# Nanobody swaps against a Sulfolobaceae transposase domain

The starting design was a nanobody (VHH) modeled with all three CDRs and part of its framework against a transposase IS4-like domain-containing protein from Sulfolobaceae. All structures and effects on binding described here were computed, and none has been tested experimentally.

Target sequence: MLLLAFVTQVNGMTKDEVVKALVEQVVAMGFKVRLMTLDAGFYTIDVLNFVSQFKYVIAVPVGDVKVYEEFDGEYETNSKRHRRDEQVKFRLLVYSKEKVRRKKRTLVYFARATNLDLPKGRC

Starting nanobody: EVQLVESGGGQVETGGSLRLSCQASGSISSFAYIAWFRQRPGKEREFVATILIKFGSTTYGSSVKGRFTISRDNAKSTVYLQMNSLKPEDTAVYYCYALSLYDDSWGQGTQVTVSS

Predicted structure:
Amino acid sequence: MLLLAFVTQVNGMTKDEVVKALVEQVVAMGFKVRLMTLDAGFYTIDVLNFVSQFKYVIAVPVGDVKVYEEFDGEYETNSKRHRRDEQVKFRLLVYSKEKVRRKKRTLVYFARATNLDLPKGRC
Amino acid sequence: EVQLVESGGGQVETGGSLRLSCQASGSISSFAYIAWFRQRPGKEREFVATILIKFGSTTYGSSVKGRFTISRDNAKSTVYLQMNSLKPEDTAVYYCYALSLYDDSWGQGTQVTVSS
């Protein structure tokens, strides 16, 4: 999809309000919203609740999910939070990549939240 | 496959009102959004109004803002377009469009004619 829309973020807009405004603008131009891809700054409960109506992929800070192994499965947001109705479920994908520095090999993890039904390598 | 049926079109004088209905064959709670588009004679289809179903937020095209109102009735699986202060340039075929997670659907259209 060619990006044909822009939303000027005003002071005080929450991340979900930004995403809602972008969707409204895209629809107003007559385009279909087929897939949303969002960076980790949009990994919030409110954004997850809104985008679940669409196909999406959101980058996830690995420290927020603390899954330090390759993973593909259902994930529920932090169950140590106060209320069940504030928890969100999604498909969590965690990838690893080997990084070599000073002849040391370390694994670096990357994570995505999605509702796509494709194999991990295709997300 | 969801089917959409528009109704409520017809002929009305300038300054009059009409209410269009778009009835879905299944629950509209499964849709991301439902929108109205129109096609004026000899023109390309243009956006009129949309409603995001889960949150109820609405957006309007600049030529209809303040005159048209989109709304919904989940119990009847229906979205409405209330058209007030109608003008001859509102004469068009009006189409309902719905997007769900996996597919989309268009209605067959309903004619609105606004006479001078």

Residues are numbered sequentially along each chain, without an antibody numbering scheme. CDR1 and CDR2 covered a largely hydrophobic patch around target V27, F50 and F54, bordered by K20, E24 and Q53. Framework residues F37 and F47 rested against the target stretch from V27 to G30, while CDR3 reached target K32, V33, F54 and K55. Each candidate carried one swap and was compared with the parent sequence, meaning the best design up to that point.

## L99→E

With L99→E in CDR3, predicted binding was much weaker. The leucine had lain against target V33 and F54, and the glutamate candidate could not be placed reliably. Burying a carboxylate against these nonpolar side chains probably cost too much in lost hydration.

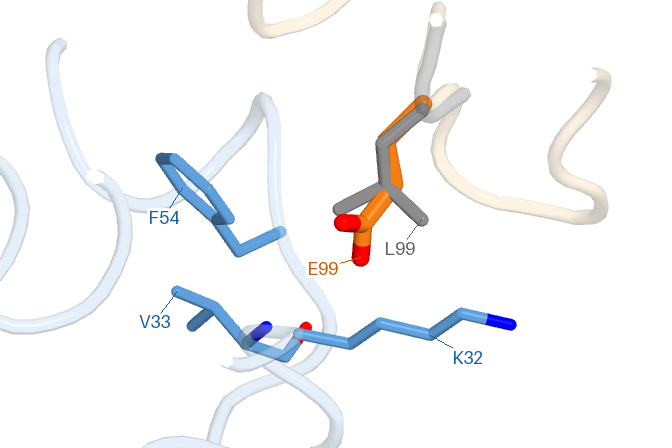
L99→E near target K32, V33 and F54, with the old side chain gray, the new one orange and target residues blue. Only one of the repeated predictions is pictured each time, with dashes for its possible hydrogen bonds; only those that persist from model to model count as bonds in the text.

## L52→N

The CDR2 swap L52→N sharply reduced predicted binding. Leucine had touched the ring of target F50, whereas asparagine left the binding mode uncertain. The two are similar in size, so the likely problem was a polar amide where a hydrocarbon had fitted.

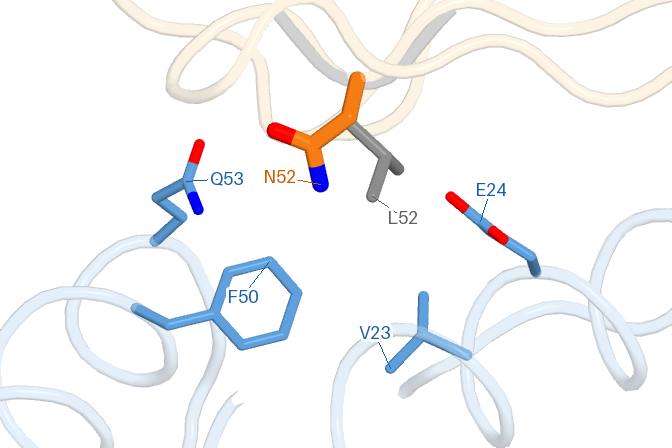
L52→N laid onto the earlier design's pose, with target V23, E24, F50 and Q53.

## S57→N

Predicted binding improved with S57→N in CDR2. Asparagine hydrogen-bonded to target E24, as serine had, and the differences lay nearby. Binder T59 gained a hydrogen bond to E24 and binder L52 gained contact with target K20 and E24, although binder K54 lost its hydrogen bond to the backbone of target N49. The longer side chain may have let CDR2 settle more closely on the helix carrying E24. This candidate became the parent sequence.

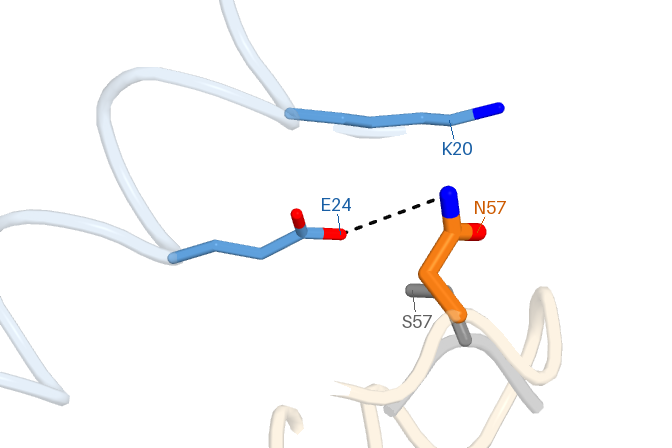
S57→N with target K20 and E24.

## Y33→F

The Y33→F candidate, altered in CDR1, was far inferior by the score. Tyrosine had sat against target V27 and F54, and removing only its hydroxyl left no dependable model of the complex. Those contacts did not explain the loss, since phenylalanine should suit the same nonpolar neighbors.

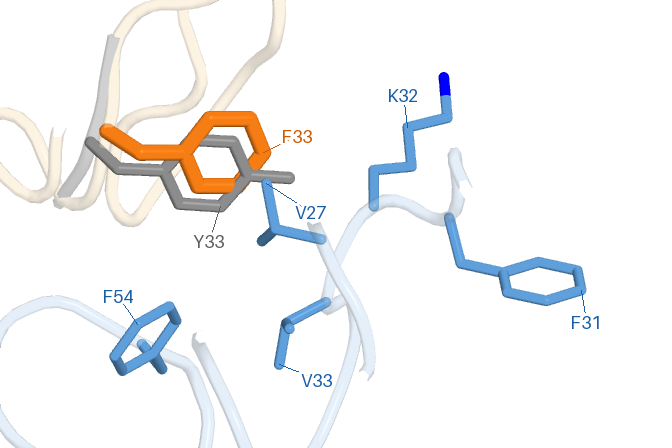
Y33→F with target V27, F31, K32, V33 and F54.

## D104→T

D104→T in CDR3 made predicted binding much weaker. The aspartate had formed a salt bridge with target K32, and without it the nanobody's placement became uncertain. Threonine is polar but uncharged, which suggested that this basic edge of the site needed a negative partner.

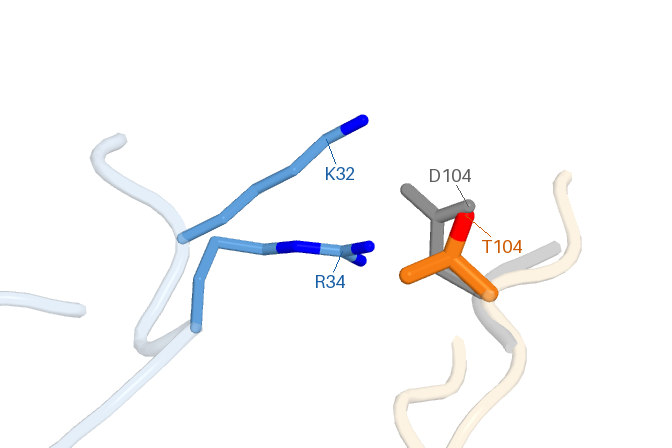
D104→T with target K32 and R34.

## Y97→F

Predicted binding was essentially unchanged by Y97→F in CDR3. In the parent sequence the tyrosine only grazed target K32. Phenylalanine made fuller contact with that lysine, but binder L99 lost contact with target V33, and the two effects may have offset each other. Y97 was retained.

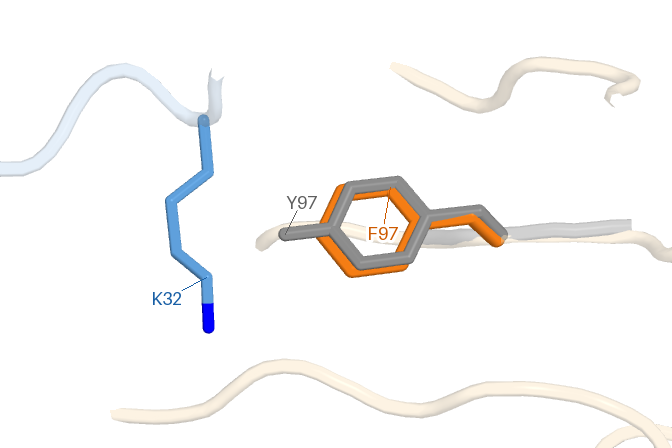
Y97→F beside target K32.

## F55→Y

F55→Y in CDR2 greatly reduced predicted binding. The phenylalanine had nestled against target K20, N49 and F50, while the tyrosine candidate had no well-defined position on the target. The added hydroxyl may have been hard to accommodate in this parent sequence, but the contacts did not show why.

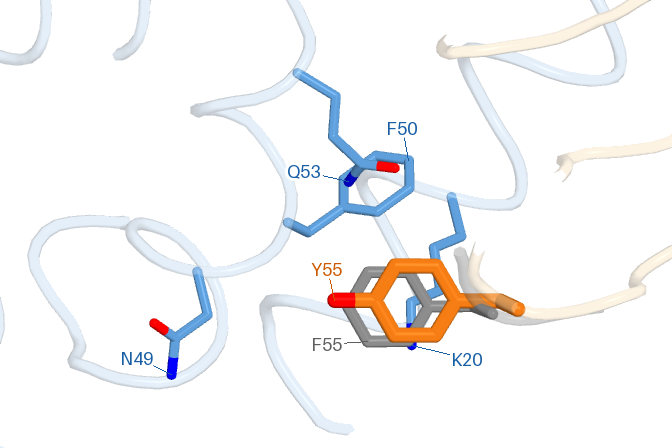
F55→Y with target K20, N49, F50 and Q53.

## A32→M

By the score, A32→M in CDR1 was far inferior to the parent sequence. Alanine's methyl group had fitted against target Q53 and F54, and no trustworthy arrangement emerged with methionine. The much longer side chain probably crowded a close approach between the proteins.

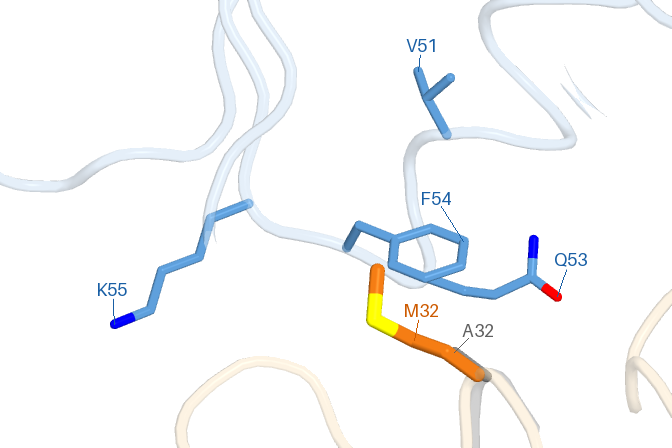
A32→M laid onto the earlier design's pose, with target V51, Q53, F54 and K55.

## F55→L

Predicted binding was far weaker with F55→L in CDR2. The ring's contacts with target K20, N49 and F50 gave way to a poorly defined complex. Leucine is also hydrophobic, but it presumably lacked the reach and flat face needed to span these residues.

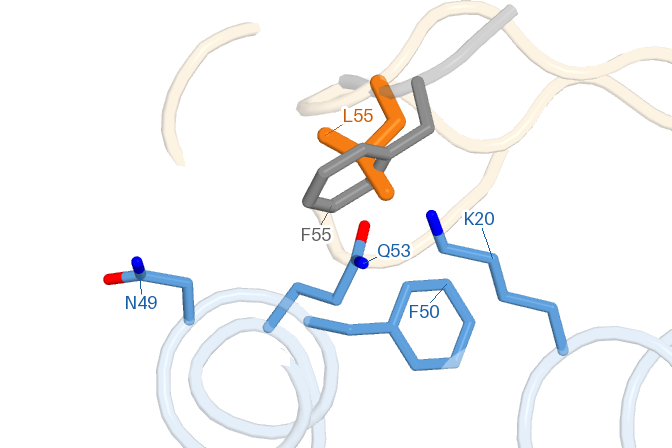
F55→L with target K20, N49, F50 and Q53.

## T50→W

The swap T50→W in CDR2 brought a large reduction in predicted binding. Threonine had rested on target V27, and the tryptophan candidate could not be positioned with confidence. With binder Y33 and F47 already against the same valine, there was probably no room for an indole.

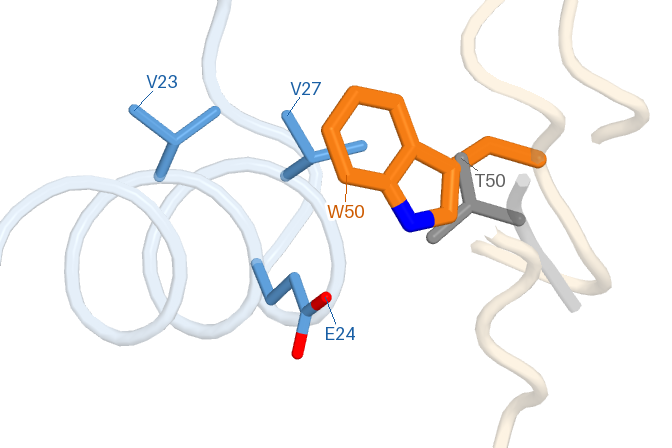
T50→W with target V23, E24 and V27.

## L99→P

L99→P in CDR3 left predicted binding much weaker. Leucine had covered target V33 and F54, and proline yielded no reliable binding mode. Proline has less reach and restricts the backbone, so it may have both uncovered the patch and distorted the loop. Like glutamate, it lacked leucine's projecting nonpolar end.

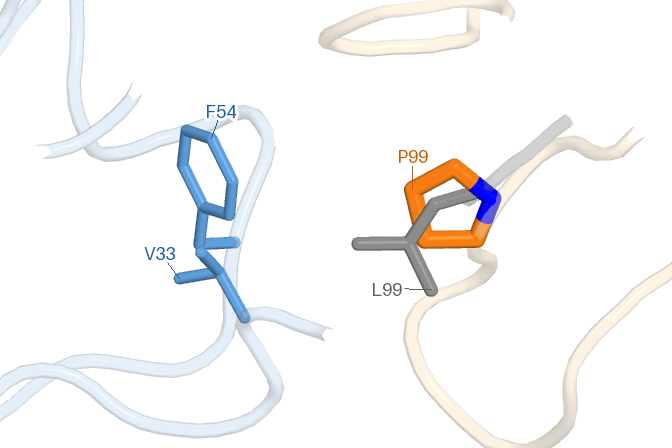
L99→P with target V33 and F54.

## L101→R

With L101→R in CDR3, predicted binding was stronger. Arginine kept the leucine's contacts with target F54 and K55 and added a hydrogen bond to the backbone of target S52. Its own backbone also hydrogen-bonded to that of target Q53. Arginine likely suited this spot because its aliphatic stem could replace leucine while its tip reached a backbone acceptor at the end of a helix. The swap joined S57→N in the parent sequence.

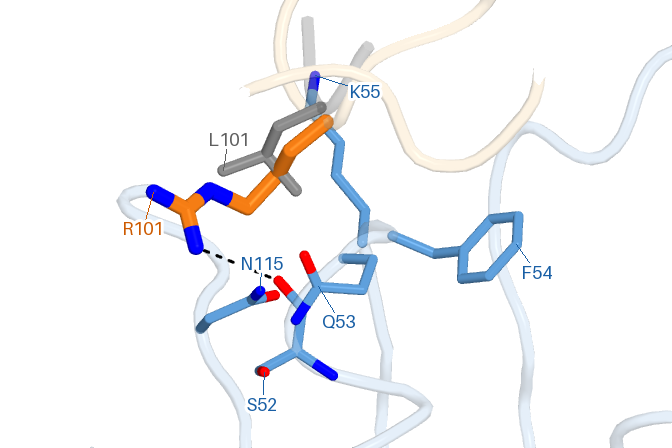
L101→R with target S52, Q53, F54, K55 and N115.

## F55→Y

In the parent sequence carrying R101, F55→Y left predicted binding about the same. Tyrosine kept the contacts with target K20 and F50, lost the one with N49, and hydrogen-bonded to the F50 backbone. Elsewhere, binder Y97 gained contact with target K32.

The same swap had been very costly before, so the firmer CDR3 attachment may have made the complex more tolerant. The new hydrogen bond brought no net gain, and F55 stayed.

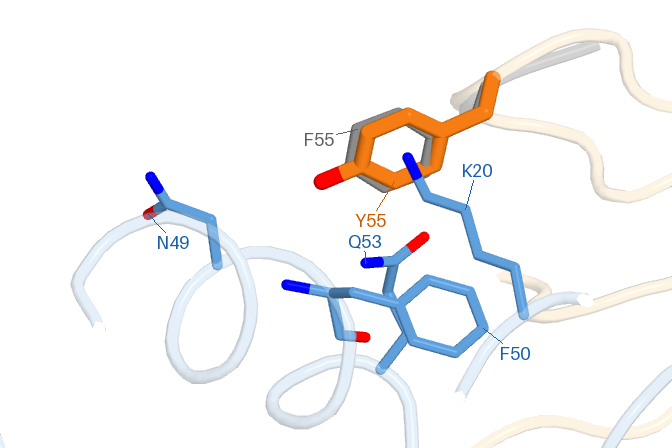
F55→Y with target K20, N49, F50 and Q53.

## Y33→F

Y33→F, also repeated with R101 present, greatly reduced predicted binding. Tyrosine again lay against target V27 and F54, and the phenylalanine version again lacked a credible placement. The matching results suggested that the hydroxyl mattered, though no hydrogen bond to the target accounted for it.

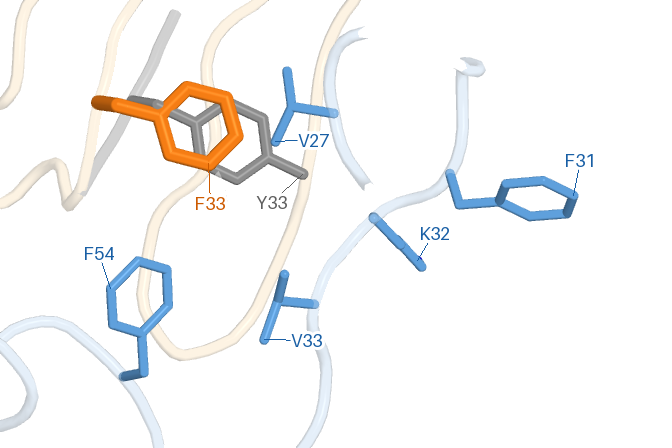
Y33→F with target V27, F31, K32, V33 and F54.

## A32→S

The A32→S candidate in CDR1 was much inferior by the score. Serine added only a hydroxyl to the methyl that had touched target Q53 and F54, yet the complex became uncertain. Together with the methionine result, this pointed to a tight space that tolerated neither extra length nor a buried polar group.

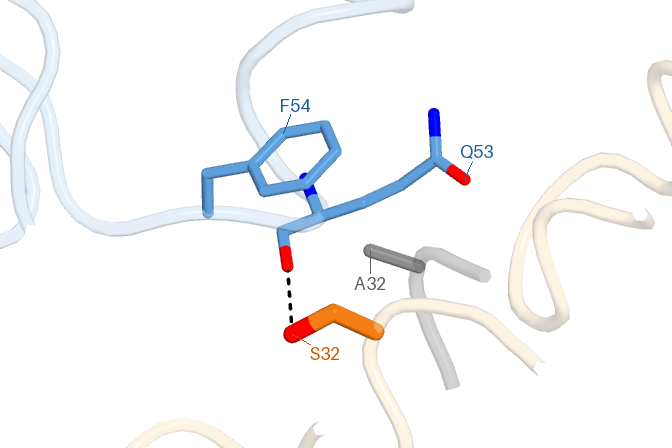
A32→S with target Q53 and F54.

## L52→Y

Predicted binding was steeply reduced by L52→Y in CDR2. The leucine lay against target K20 and F50, and the tyrosine candidate found no convincing fit. Its ring may have been too bulky here, and like asparagine it brought a polar group to a position that seemed to prefer a plain aliphatic one.

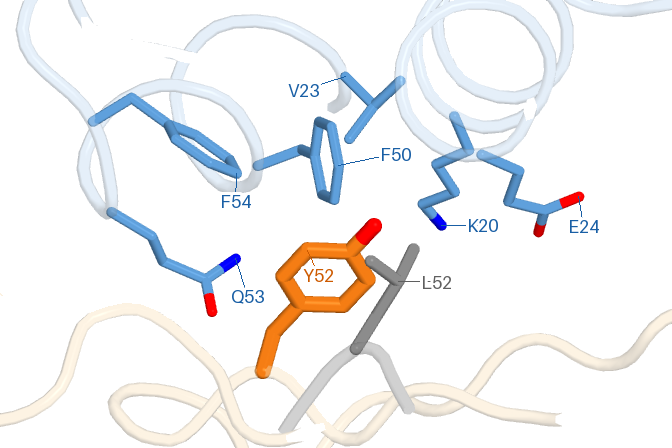
L52→Y with target K20, V23, E24, F50, Q53 and F54.

## I34→V

I34→V in CDR1 improved predicted binding, although neither residue made steady contact with the target. Binder Y97 gained contact with target K32, but that had also happened with F55→Y without a benefit, so the contacts did not explain the result. The smaller side chain may have adjusted the nanobody's internal packing. The swap was kept.

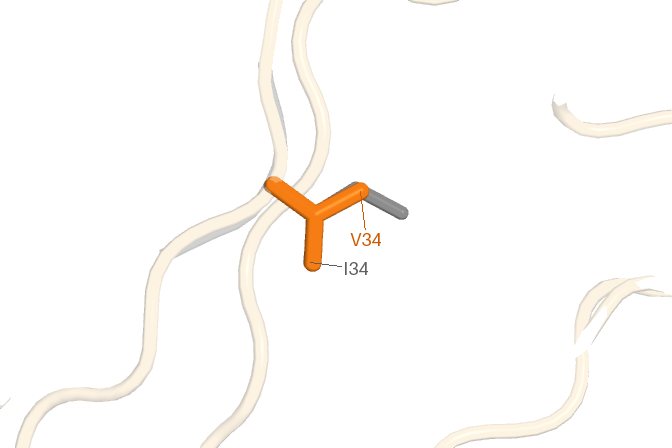
I34→V, with no target residue close enough to be drawn.

## Final design

The best design was I34→V + S57→N + L101→R, with far stronger predicted binding than the start and a modeled interface of moderate confidence. In this model binder D104 formed salt bridges with both target K32 and R34. Binder T59 held its hydrogen bond to target E24, while binder N57 no longer showed a steady contact.

Final nanobody: EVQLVESGGGQVETGGSLRLSCQASGSISSFAYVAWFRQRPGKEREFVATILIKFGNTTYGSSVKGRFTISRDNAKSTVYLQMNSLKPEDTAVYYCYALSRYDDSWGQGTQVTVSS

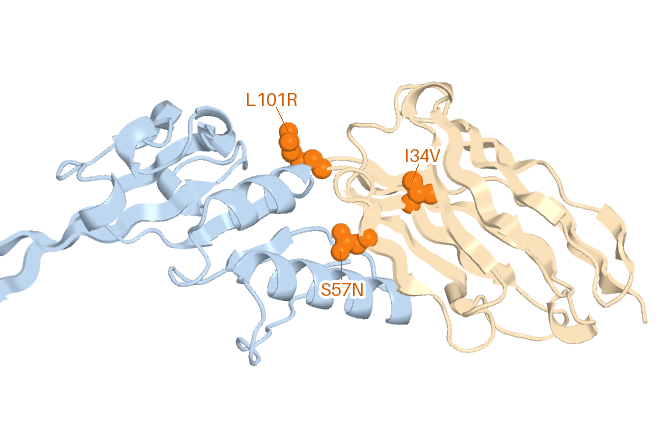
The whole final complex, with the target pale blue, the binder pale orange and side chains that differ from the start as orange spheres.

## What the predictions favored at this site

The predictions favored a closely fitted hydrophobic center over target V27, F50 and F54. On the binder, that meant alanine at 32, tyrosine with its hydroxyl at 33, leucine at 52 and 99, and the compact threonine at 50. Position 55 favored an aromatic ring, with phenylalanine the more dependable choice. Binder F37, F47, K54, T59 and Y102 also touched the target but were never varied.

Around that center, the models favored polar partners: aspartate at binder 104 for target K32 and R34, arginine at 101 for the backbone of target S52, and asparagine at 57 near target E24. Binder 97 accepted tyrosine or phenylalanine, and valine was preferred to isoleucine at 34, away from the target.

The changes to avoid, by these predictions, were extra bulk at binder 32, 50 or 52, polar or charged groups at 32, 52 or 99, and proline at 99, along with removing the hydroxyl at 33, the ring at 55 or the charge at 104.